A binder for this site on RuvC, the Holliday junction resolvase of Thermosynechococcus vestitus, faced a mixed chemical problem. Strands, a helix and a loop put hydrophobic side chains right beside charged groups and exposed backbone, and covering such a surface means replacing the hydrogen bonds that its polar atoms would otherwise make with water.

The target sequence was: MRILGLDPGLATLGYGCIEVYRDTCQVRDFGVITTSADLPTGDRLQSLYNDLHTLIPILQPDLVALERLFFYRMSHTIGVAQARGVILLVLSQRHCPLLELTPPQVKQALTGYGNATKIEVQRAVQRELHLCTLPQPDDAADALAIALTASRHCGHING

The starting nanobody was: QVQLQESGGGLVQPGGSLRLSCAASGFTGGNFRMSWVRQAPGEGREWVSAISVTINTPYYADSVKGRFTIARDNVKNTLYLLMDSLKSDDTAVYYCAREEFTADGYGGMIIWGQGTQVTVSS

In silico complex, binder last:
């Protein structure tokens, strides 16, 4: 089973793809999609749309996991919401199954508590996926964390 | 086994430019990521840049954004780093790195090139 995790953002969107086999997870690929701040917002959204339509057919995920927007967080939320809207549109057009997770769900699943630090989550991702170094950049590491959390929920869904 | 060979390093004045190359040879199965990492004298290794193997999207450490450009040539199996506006604190050995994500549960491994020296001095 192949799971694609996405960490939404307009300037930087993280992606992390894992292959789940029995009780093991293997990284397929991870990285980021970026858009230039010099472009108008509409062109940035179009670029993100085009890149997602390239990424998804190459990776062929069985499930896409997406971080849910947390409404009480006020900073920089417009770009995240815009990127999330484009993601949802692309997933709908490609008929991709979607699982939505909250940031506390991801932190709880990987570290045992819902208010873990970013570095604690990254170390958990490194350990669980057997990576030689901490995954870089942070947005890609966060996307892998989302995918890993989804793999634990998929044991219930497939069962 | 995959082998990585860097080239293109040298001595350059501040504000100058260099183009590093990393030629990959050998064949491996599996999933992997390619990146540039540097090590200044007496310091640990610092991640510099990577490029997505899936969608060819570059990304950079903050210290080099706007000055460095990473690119791939899939036909030649070569990774490039174009370095512009070089500063003295860019002086380092630059390594090409391939991080392999294994399926066998023994953990991932990283393959390093031998490195190429970049020296920025007046």
């Amino acid at each position: 089973m192949r799971i694609l995790g996405l960490d939404p953002g307009l300037a930087t969107l993280g992606y992390g793809c894992i292959e789940v086999y029995r009780d093991t997870c293997q990284v397929r690929d991870f990285g980021v999609i970026t858009t230039s701040a010099d472009l108008p917002t509409g062109d940035r959204l179009q670029s993100l749309y085009n890149d997602l339509h390239t990424l998804i057919p190459i990776l062929q995920p069985d499930l896409v996991a997406l971080e849910r927007l947390f409404f009480y967080r006020m900073s920089h939320t417009i770009g995240v919401a815009q990127a999330r809207g484009v993601i949802l549109l692309v997933l709908s057009q490609r008929h991709c199954p979607l699982l939505e997770l909250t940031p506390p769900q991801v932190k709880q699943a990987l570290t045992g508590y819902g208010n873990a630090t970013k570095i604690e989550v990254q170390r958990a991702v490194q350990r669980e996926l057997h990576l030689c170094t901490l995954p870089q950049p942070d947005d890609a590491a966060d996307a892998l964390a989302i995918a890993l959390t989804a793999s634990r929920h998929c044991g219930h869904i497939n069962g | 086994q995959v082998q990585l060979q860097e080239s293109g390093g040298g001595l350059v004045q501040p504000g100058g430019s260099l183009r590093l190359s990393c030629a990959a040879s050998g064949f491996t199965g599996g999933n992997f990521r390619m990146s540039w990492v540097r090590q200044a004298p007496g310091e640990g290794r610092e991640w510099v840049s990577a490029i997505s193997v899936t969608i060819n999207t570059p990304y950079y450490a903050d210290s080099v954004k706007g000055r460095f450009t990473i690119a791939r040539d899939n036909v030649k199996n070569t990774l490039y780093l174009l370095m512009d506006s070089l500063k003295s604190d860019d002086t380092a050995v630059y390594y090409c790195a391939r991080e392999e994500f294994t399926a066998d549960g023994y953990g991932g491994m990283i393959i390093w090139g031998q490195g190429t020296q970049v020296t920025v001095s007046s």

Nothing was measured in a lab: the structures were predicted, and each effect was judged by how the predicting model scored the interface. Numbering runs sequentially along each chain, with no antibody scheme. Residues labelled as target belong to RuvC, and all others to the nanobody. Each candidate was built on and compared with the working design, the best so far, and its mutations were dropped unless stated otherwise.

The first candidate had lysine in place of Thr54 in CDR2 and tyrosine in place of Ala103 in CDR3. Thr54 had hydrogen-bonded to target Asp29 and rested against target Ile58 and Leu59, while Ala103 grazed target Gln26. Predicted binding was sharply reduced, and the model could not place the nanobody reliably. A long, charged lysine may have suited that partly hydrophobic spot poorly, though the tyrosine could also have been responsible.

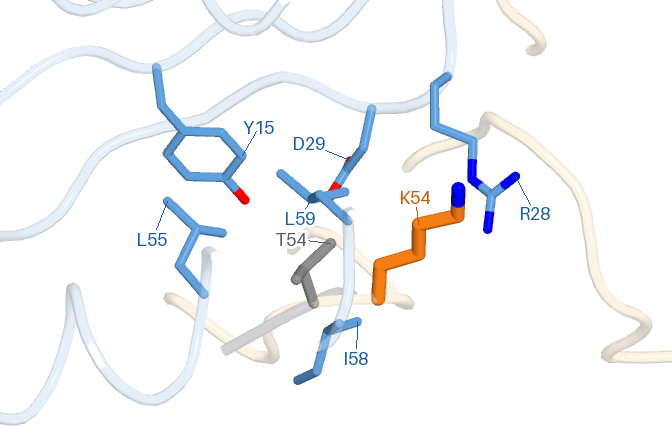
Lysine in place of Thr54, overlaid on the earlier pose near target Asp29, Ile58 and Leu59, with the old side chain gray, the new one orange and target residues blue. The close-ups each come from a single predicted structure, whose polar contacts are dashed; only those that persist from model to model count as bonds in the text.

Next came serine in place of Val53 in CDR2 and asparagine in place of Phe101 in CDR3. Val53 had only brushed target Asp29, whereas Phe101 lay against target Val27, Phe30 and Leu131. The pair was computed to be highly unfavorable and gave no dependable structure. Putting a small amide on that hydrophobic patch seemed the likelier cause.

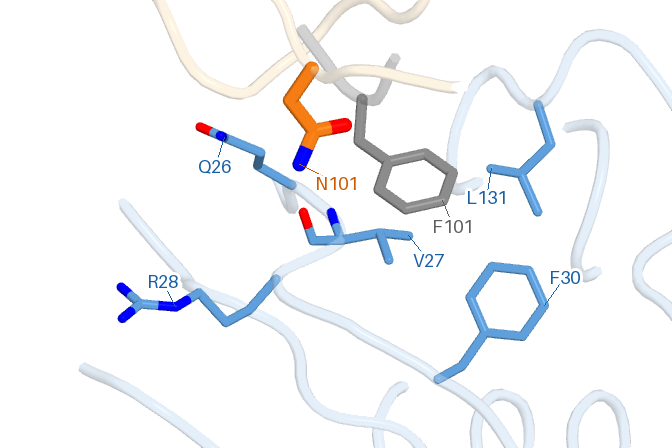
Asparagine in place of Phe101, overlaid on the earlier pose near target Val27, Phe30 and Leu131.

Tyrosine in place of Asn31 in CDR1 was combined with valine in place of Ile110 in CDR3. Asn31 had skimmed target Gln26, Val27 and Arg28, and Ile110 leaned on target Cys132. This candidate was far inferior by the score. Its binding mode was uncertain, so crowding by the ring and looser packing by valine were only possibilities.

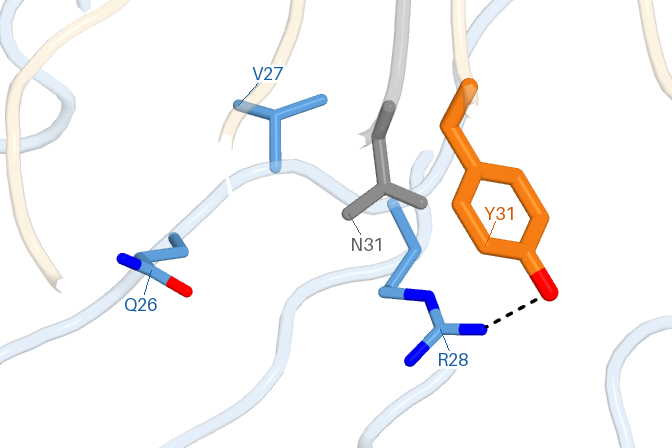
Tyrosine in place of Asn31, with target Gln26, Val27 and Arg28.

Another candidate carried glycine in place of Ser52, a CDR2 residue hydrogen-bonded to target Tyr15, and methionine in place of Phe101 on the hydrophobic patch. These mutations were predicted to diminish binding greatly, and no trustworthy complex emerged. Glycine has no hydroxyl, and methionine is greasy but lacks a rigid, flat face, so either loss could have mattered.

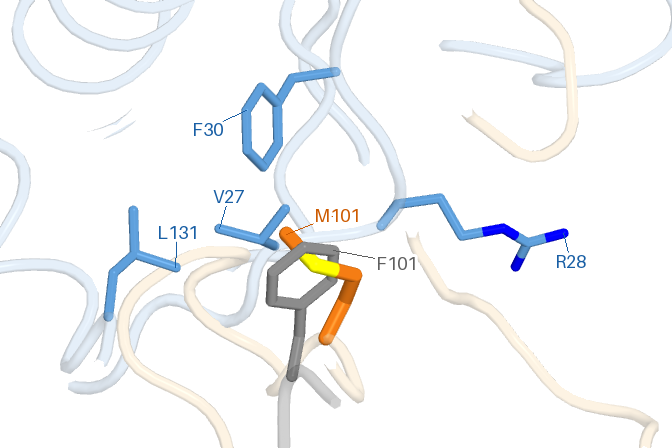
Methionine in place of Phe101, overlaid on the earlier pose beside target Val27, Phe30 and Leu131.

Glycine in place of Ser52, the partner of target Tyr15, was also tried with leucine in place of Arg33 in CDR1. The arginine had lain against target Phe30 and hydrogen-bonded to the backbone of target Gln136. Predicted binding fell steeply, leaving the nanobody's position unresolved. Both substitutions removed a hydrogen-bonding side chain, which plausibly contributed.

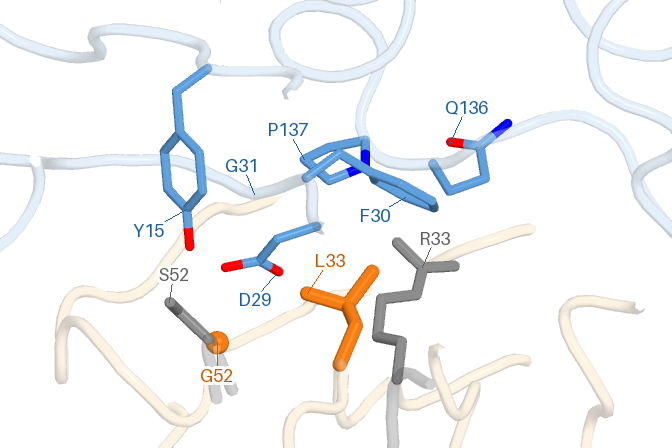
Leucine in place of Arg33 and glycine in place of Ser52, with target Tyr15, Phe30 and Gln136.

Phenylalanine in place of Ile55 was tested alone, at a CDR2 position that had nestled against target Tyr15 and Leu55. The mutation was computed to be unfavorable. The model settled on no reliable arrangement, but since both residues are hydrophobic, size or shape was the probable difficulty.

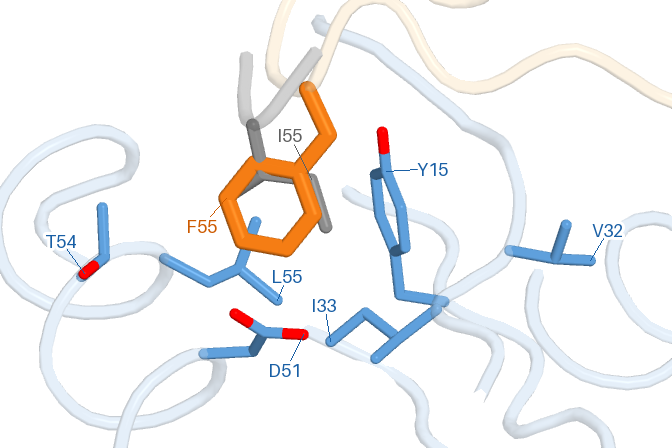
Phenylalanine in place of Ile55, with target Tyr15, Ile33 and Leu55.

Then came glycine in place of Pro58 in CDR2 and glutamine in place of Gly107 in CDR3. Pro58 had made no consistent contact, and Gly107 only just reached target His130. The pair was predicted to boost binding greatly, and both mutations entered the working design. Gln107 lay against target His130 and hydrogen-bonded to the backbone of target His130 and Leu131. Those bonds may have helped, but exchanging rigid proline for flexible glycine could also have let CDR2 settle differently, and neither mutation was tested alone.

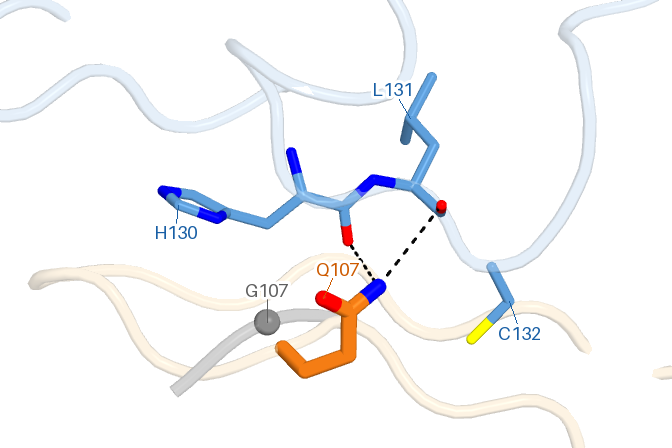
Glutamine in place of Gly107, with target His130, Leu131 and Cys132.

On this background, tyrosine in place of Asn31 was paired with asparagine in place of Thr54. Asn31 now rested on target Arg28, and Thr54 on target Asp29 and Ile58. The candidate was inferior by the score. Tyr31 lay against target Arg28 and hydrogen-bonded to it, while Asn54 bonded to target Asp29 and still touched target Ile58. These reasonable-looking contacts did not explain the decline.

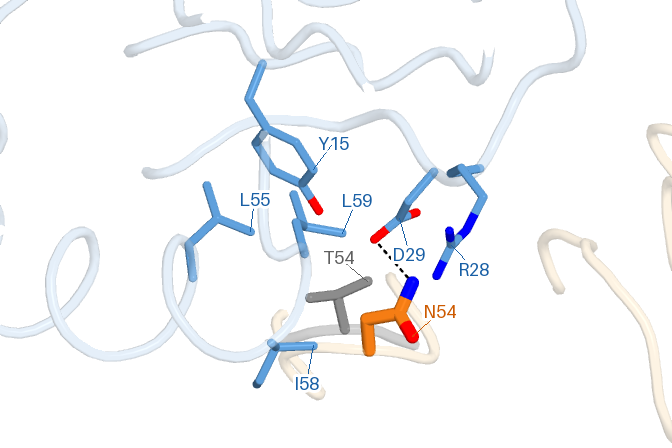
Asparagine in place of Thr54, with target Asp29, Ile58 and Leu59.

Leucine in place of Phe101 came with leucine in place of Ala103. Phe101 had covered target Val27, Phe30 and Leu131 while its backbone bonded to target Gln26, which Ala103 grazed. Predicted binding was greatly reduced. Leu101 reached only target Val27, and the bonds from Ser52 to target Asp29 and from Gln107 to the backbone of target His130 disappeared. Leu103 gained packing and a backbone hydrogen bond with target Gln26, and Asn31 bonded to the backbone of target Arg28, but these apparently could not offset a less well covered hydrophobic patch.

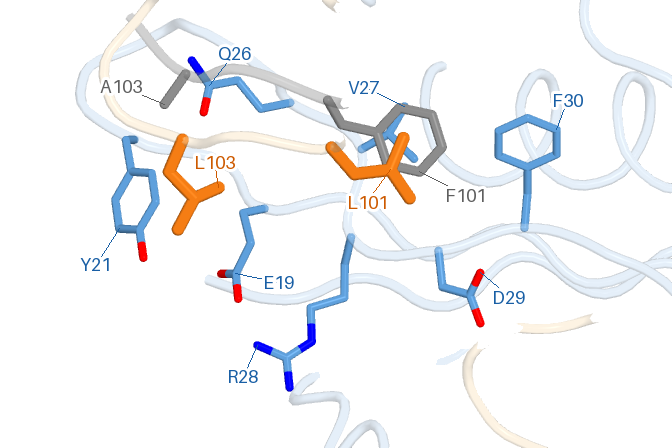
Leucine in place of both Phe101 and Ala103, with target Gln26, Val27 and Phe30.

The next candidate had isoleucine in place of Arg33 and tryptophan in place of Gly108 in CDR3. Arg33 had bridged target Phe30 and Gln136, and Gly108 shared a main-chain hydrogen bond with target His130. The combination was computed to be strongly unfavorable, with no credible docking geometry. Isoleucine's side chain cannot hydrogen-bond, and tryptophan may have been too bulky where two backbones met.

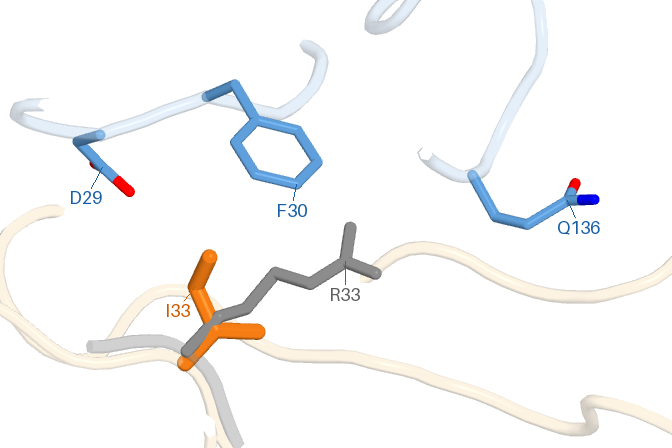
Isoleucine in place of Arg33, overlaid on the earlier pose near target Asp29, Phe30 and Gln136.

Alanine in place of Tyr106 removed a CDR3 ring that had only brushed target His130. Predicted binding was essentially unchanged, and the working design kept its tyrosine. Ala106 made the same glancing contact, while the Thr54 backbone gained a bond to target Asp29 and Glu99 met target Cys132. The ring seemed to contribute little.

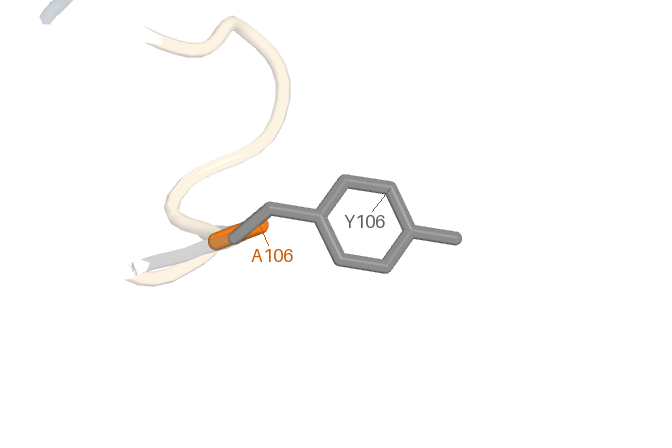
Alanine in place of Tyr106, with no target residue near enough to draw.

Glutamate in place of Gly108 put a charged side chain on the residue whose backbone paired with target His130. This was predicted to diminish binding. Glu108 kept that bond, touched target Leu131 and bonded to the backbone of target Cys132. Elsewhere, despite some added packing, Phe101 lost contact with target Phe30, and Arg33 and Ser52 lost their bonds to target Gln136 and Asp29, respectively. Making room for a side chain here probably shifted the rest of the interface.

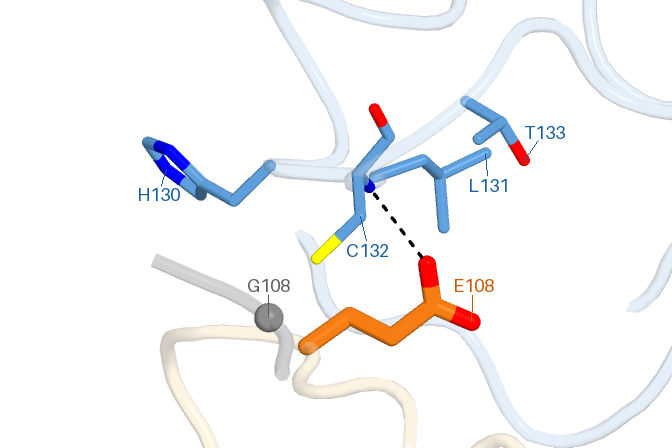
Glutamate in place of Gly108, with target His130, Leu131, Cys132 and Thr133.

Isoleucine in place of Ala103, which had skimmed target Gln26, was joined by aspartate in place of Ile110, which had leaned on target Cys132. By the score, the result was far inferior, and its binding mode could not be established. A carboxylate at a formerly nonpolar contact was a reasonable suspect, although its effect was not isolated.

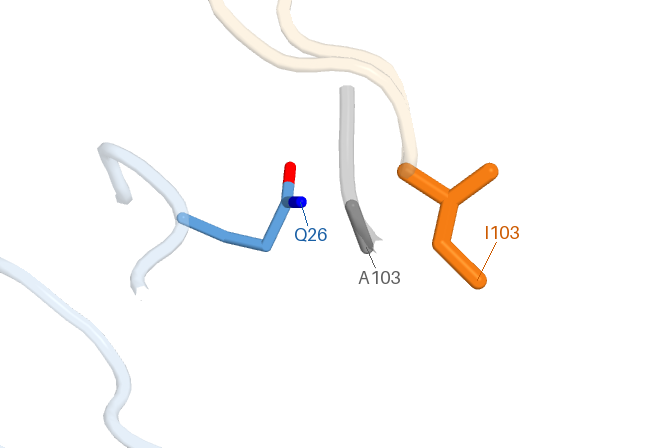
Isoleucine in place of Ala103, beside target Gln26.

Leucine in place of Arg33 was then paired with threonine in place of Ala103. The arginine had engaged target Phe30 and Gln136, and the alanine had scarcely reached target Gln26. Predicted binding dropped heavily, with no reliable complex to inspect. Every candidate with an aliphatic residue at position 33 had fared badly, suggesting a need for a polar group, but each also carried a second mutation.

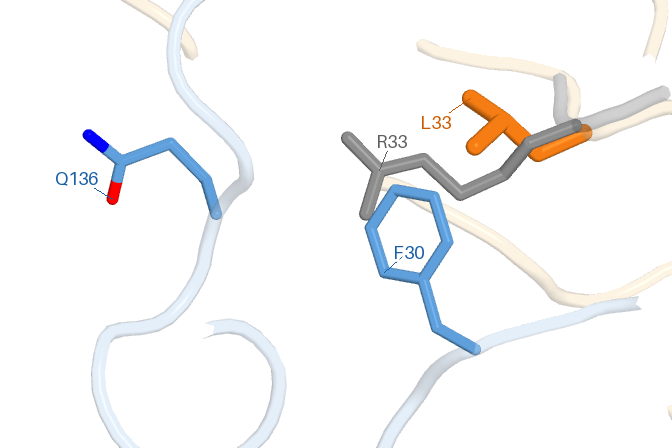
Leucine in place of Arg33, overlaid on the earlier pose beside target Phe30 and Gln136.

Glutamine in place of Arg33 changed that same neighbor of target Phe30 and Gln136 on its own. The mutation was computed to be favorable and was carried forward. Gln33 still lay against target Phe30 and now bonded to that residue's backbone, giving up the bond to target Gln136. Among other shifts, Tyr59 lost its own bond to the backbone of target Phe30, the Thr54 backbone bonded to target Asp29, and Glu99 met target Cys132. The positive charge appeared dispensable, and a shorter, neutral amide may have matched the nearby strand better.

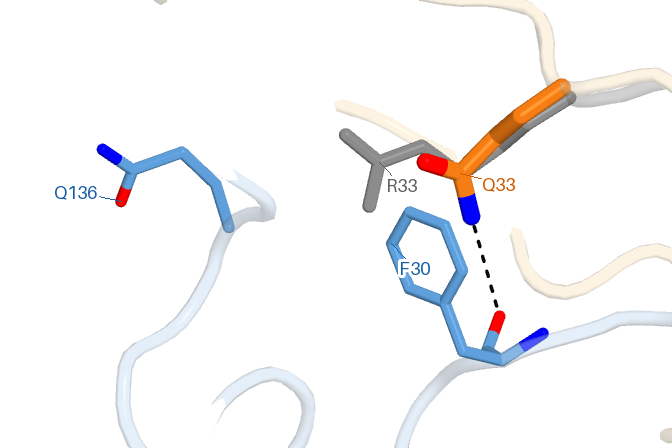
Glutamine in place of Arg33, with target Phe30 and Gln136.

Isoleucine in place of Asn31 followed, together with alanine in place of Tyr59 in CDR2. Asn31 had rested on target Arg28, and Tyr59 had spread across target Gly31, Val32, Gln136 and Pro137. Predicted binding improved, making this the working design. Ile31 stayed against target Arg28, and Ala59 touched only target Pro137. A few contacts elsewhere were lost, but Trp47 reached target Pro137, Ser52 bonded to target Asp29, and Ile55 met target Tyr15. Removing the ring may have let its neighbors seat better, although the isoleucine could equally have supplied the gain.

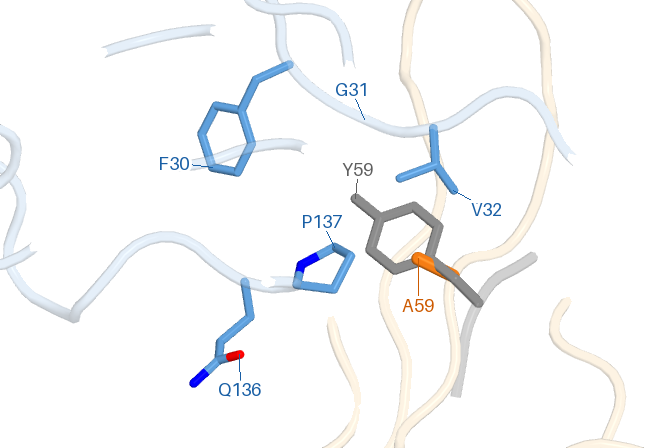
Alanine in place of Tyr59, with target Gly31, Val32, Gln136 and Pro137.

Another candidate put serine in place of both Asp104 and Gln107 in CDR3. Asp104 had no lasting contact, while Gln107 lay against target His130 and bonded to its backbone. Predicted binding stayed about the same, and neither mutation was kept. Ser104 found no steady partner and Ser107 merely grazed target His130, which suggested that the glutamine's contacts were not essential in this background.

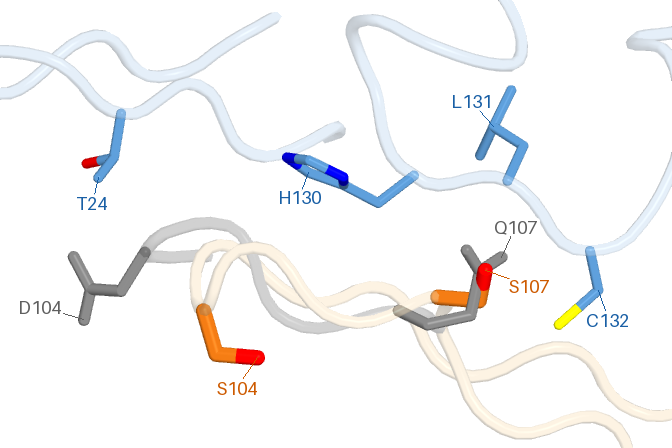
Serine in place of both Asp104 and Gln107, with target Thr24, His130, Leu131 and Cys132.

The best design overall carried isoleucine in place of Asn31, glutamine in place of Arg33, glycine in place of Pro58, alanine in place of Tyr59 and glutamine in place of Gly107. It was far superior to the start by the score, and its interface was predicted with confidence.

Its sequence was: QVQLQESGGGLVQPGGSLRLSCAASGFTGGIFQMSWVRQAPGEGREWVSAISVTINTGAYADSVKGRFTIARDNVKNTLYLLMDSLKSDDTAVYYCAREEFTADGYQGMIIWGQGTQVTVSS

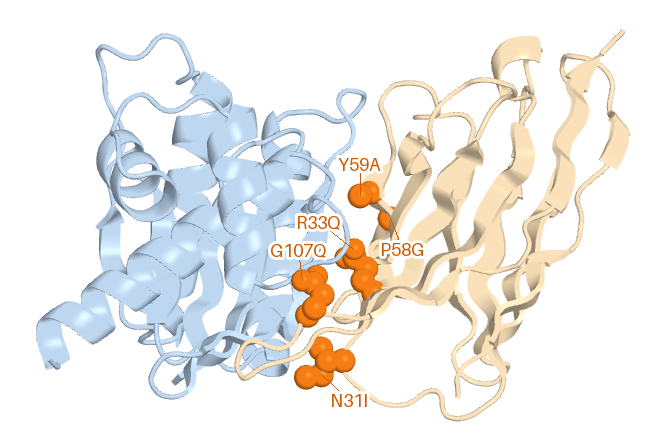
The whole final complex, with the target pale blue, the nanobody pale orange and the side chains that differ from the start as orange spheres.

Taken together, the predictions favored well-fitted hydrophobic contacts surrounded by hydrogen bonds, many of them to the target's backbone. The preferred hydrophobic residues were an aromatic Phe101 on target Val27, Phe30 and Leu131, a branched Ile55 against target Tyr15, Ile33 and Leu55, and Ile110 on target Cys132, though the evidence for positions 101 and 110 came from paired mutations. Along the strands, the favored arrangement had a neutral Gln33 bonded to the backbone of target Phe30, with the small hydroxyl residues Ser52 and Thr54 engaging target Asp29. At the loop, Gly108 paired backbone to backbone with target His130, while the unvaried Glu99 and framework Trp47 met target Cys132 and Pro137, respectively.

Gly58 with Gln107, and Ile31 with Ala59, were favored as pairs, while positions 104, 106 and 107 tolerated smaller residues. The predictions argued against a ring at 55 and a sizeable side chain at 108. Less directly, they argued against aliphatic residues at 33, tyrosine at 31, losing the hydroxyl at 52 or 54, and replacing Phe101 or Ile110. Extra contacts at one position were a poor guide to predicted binding when the rest of the interface loosened to accommodate them.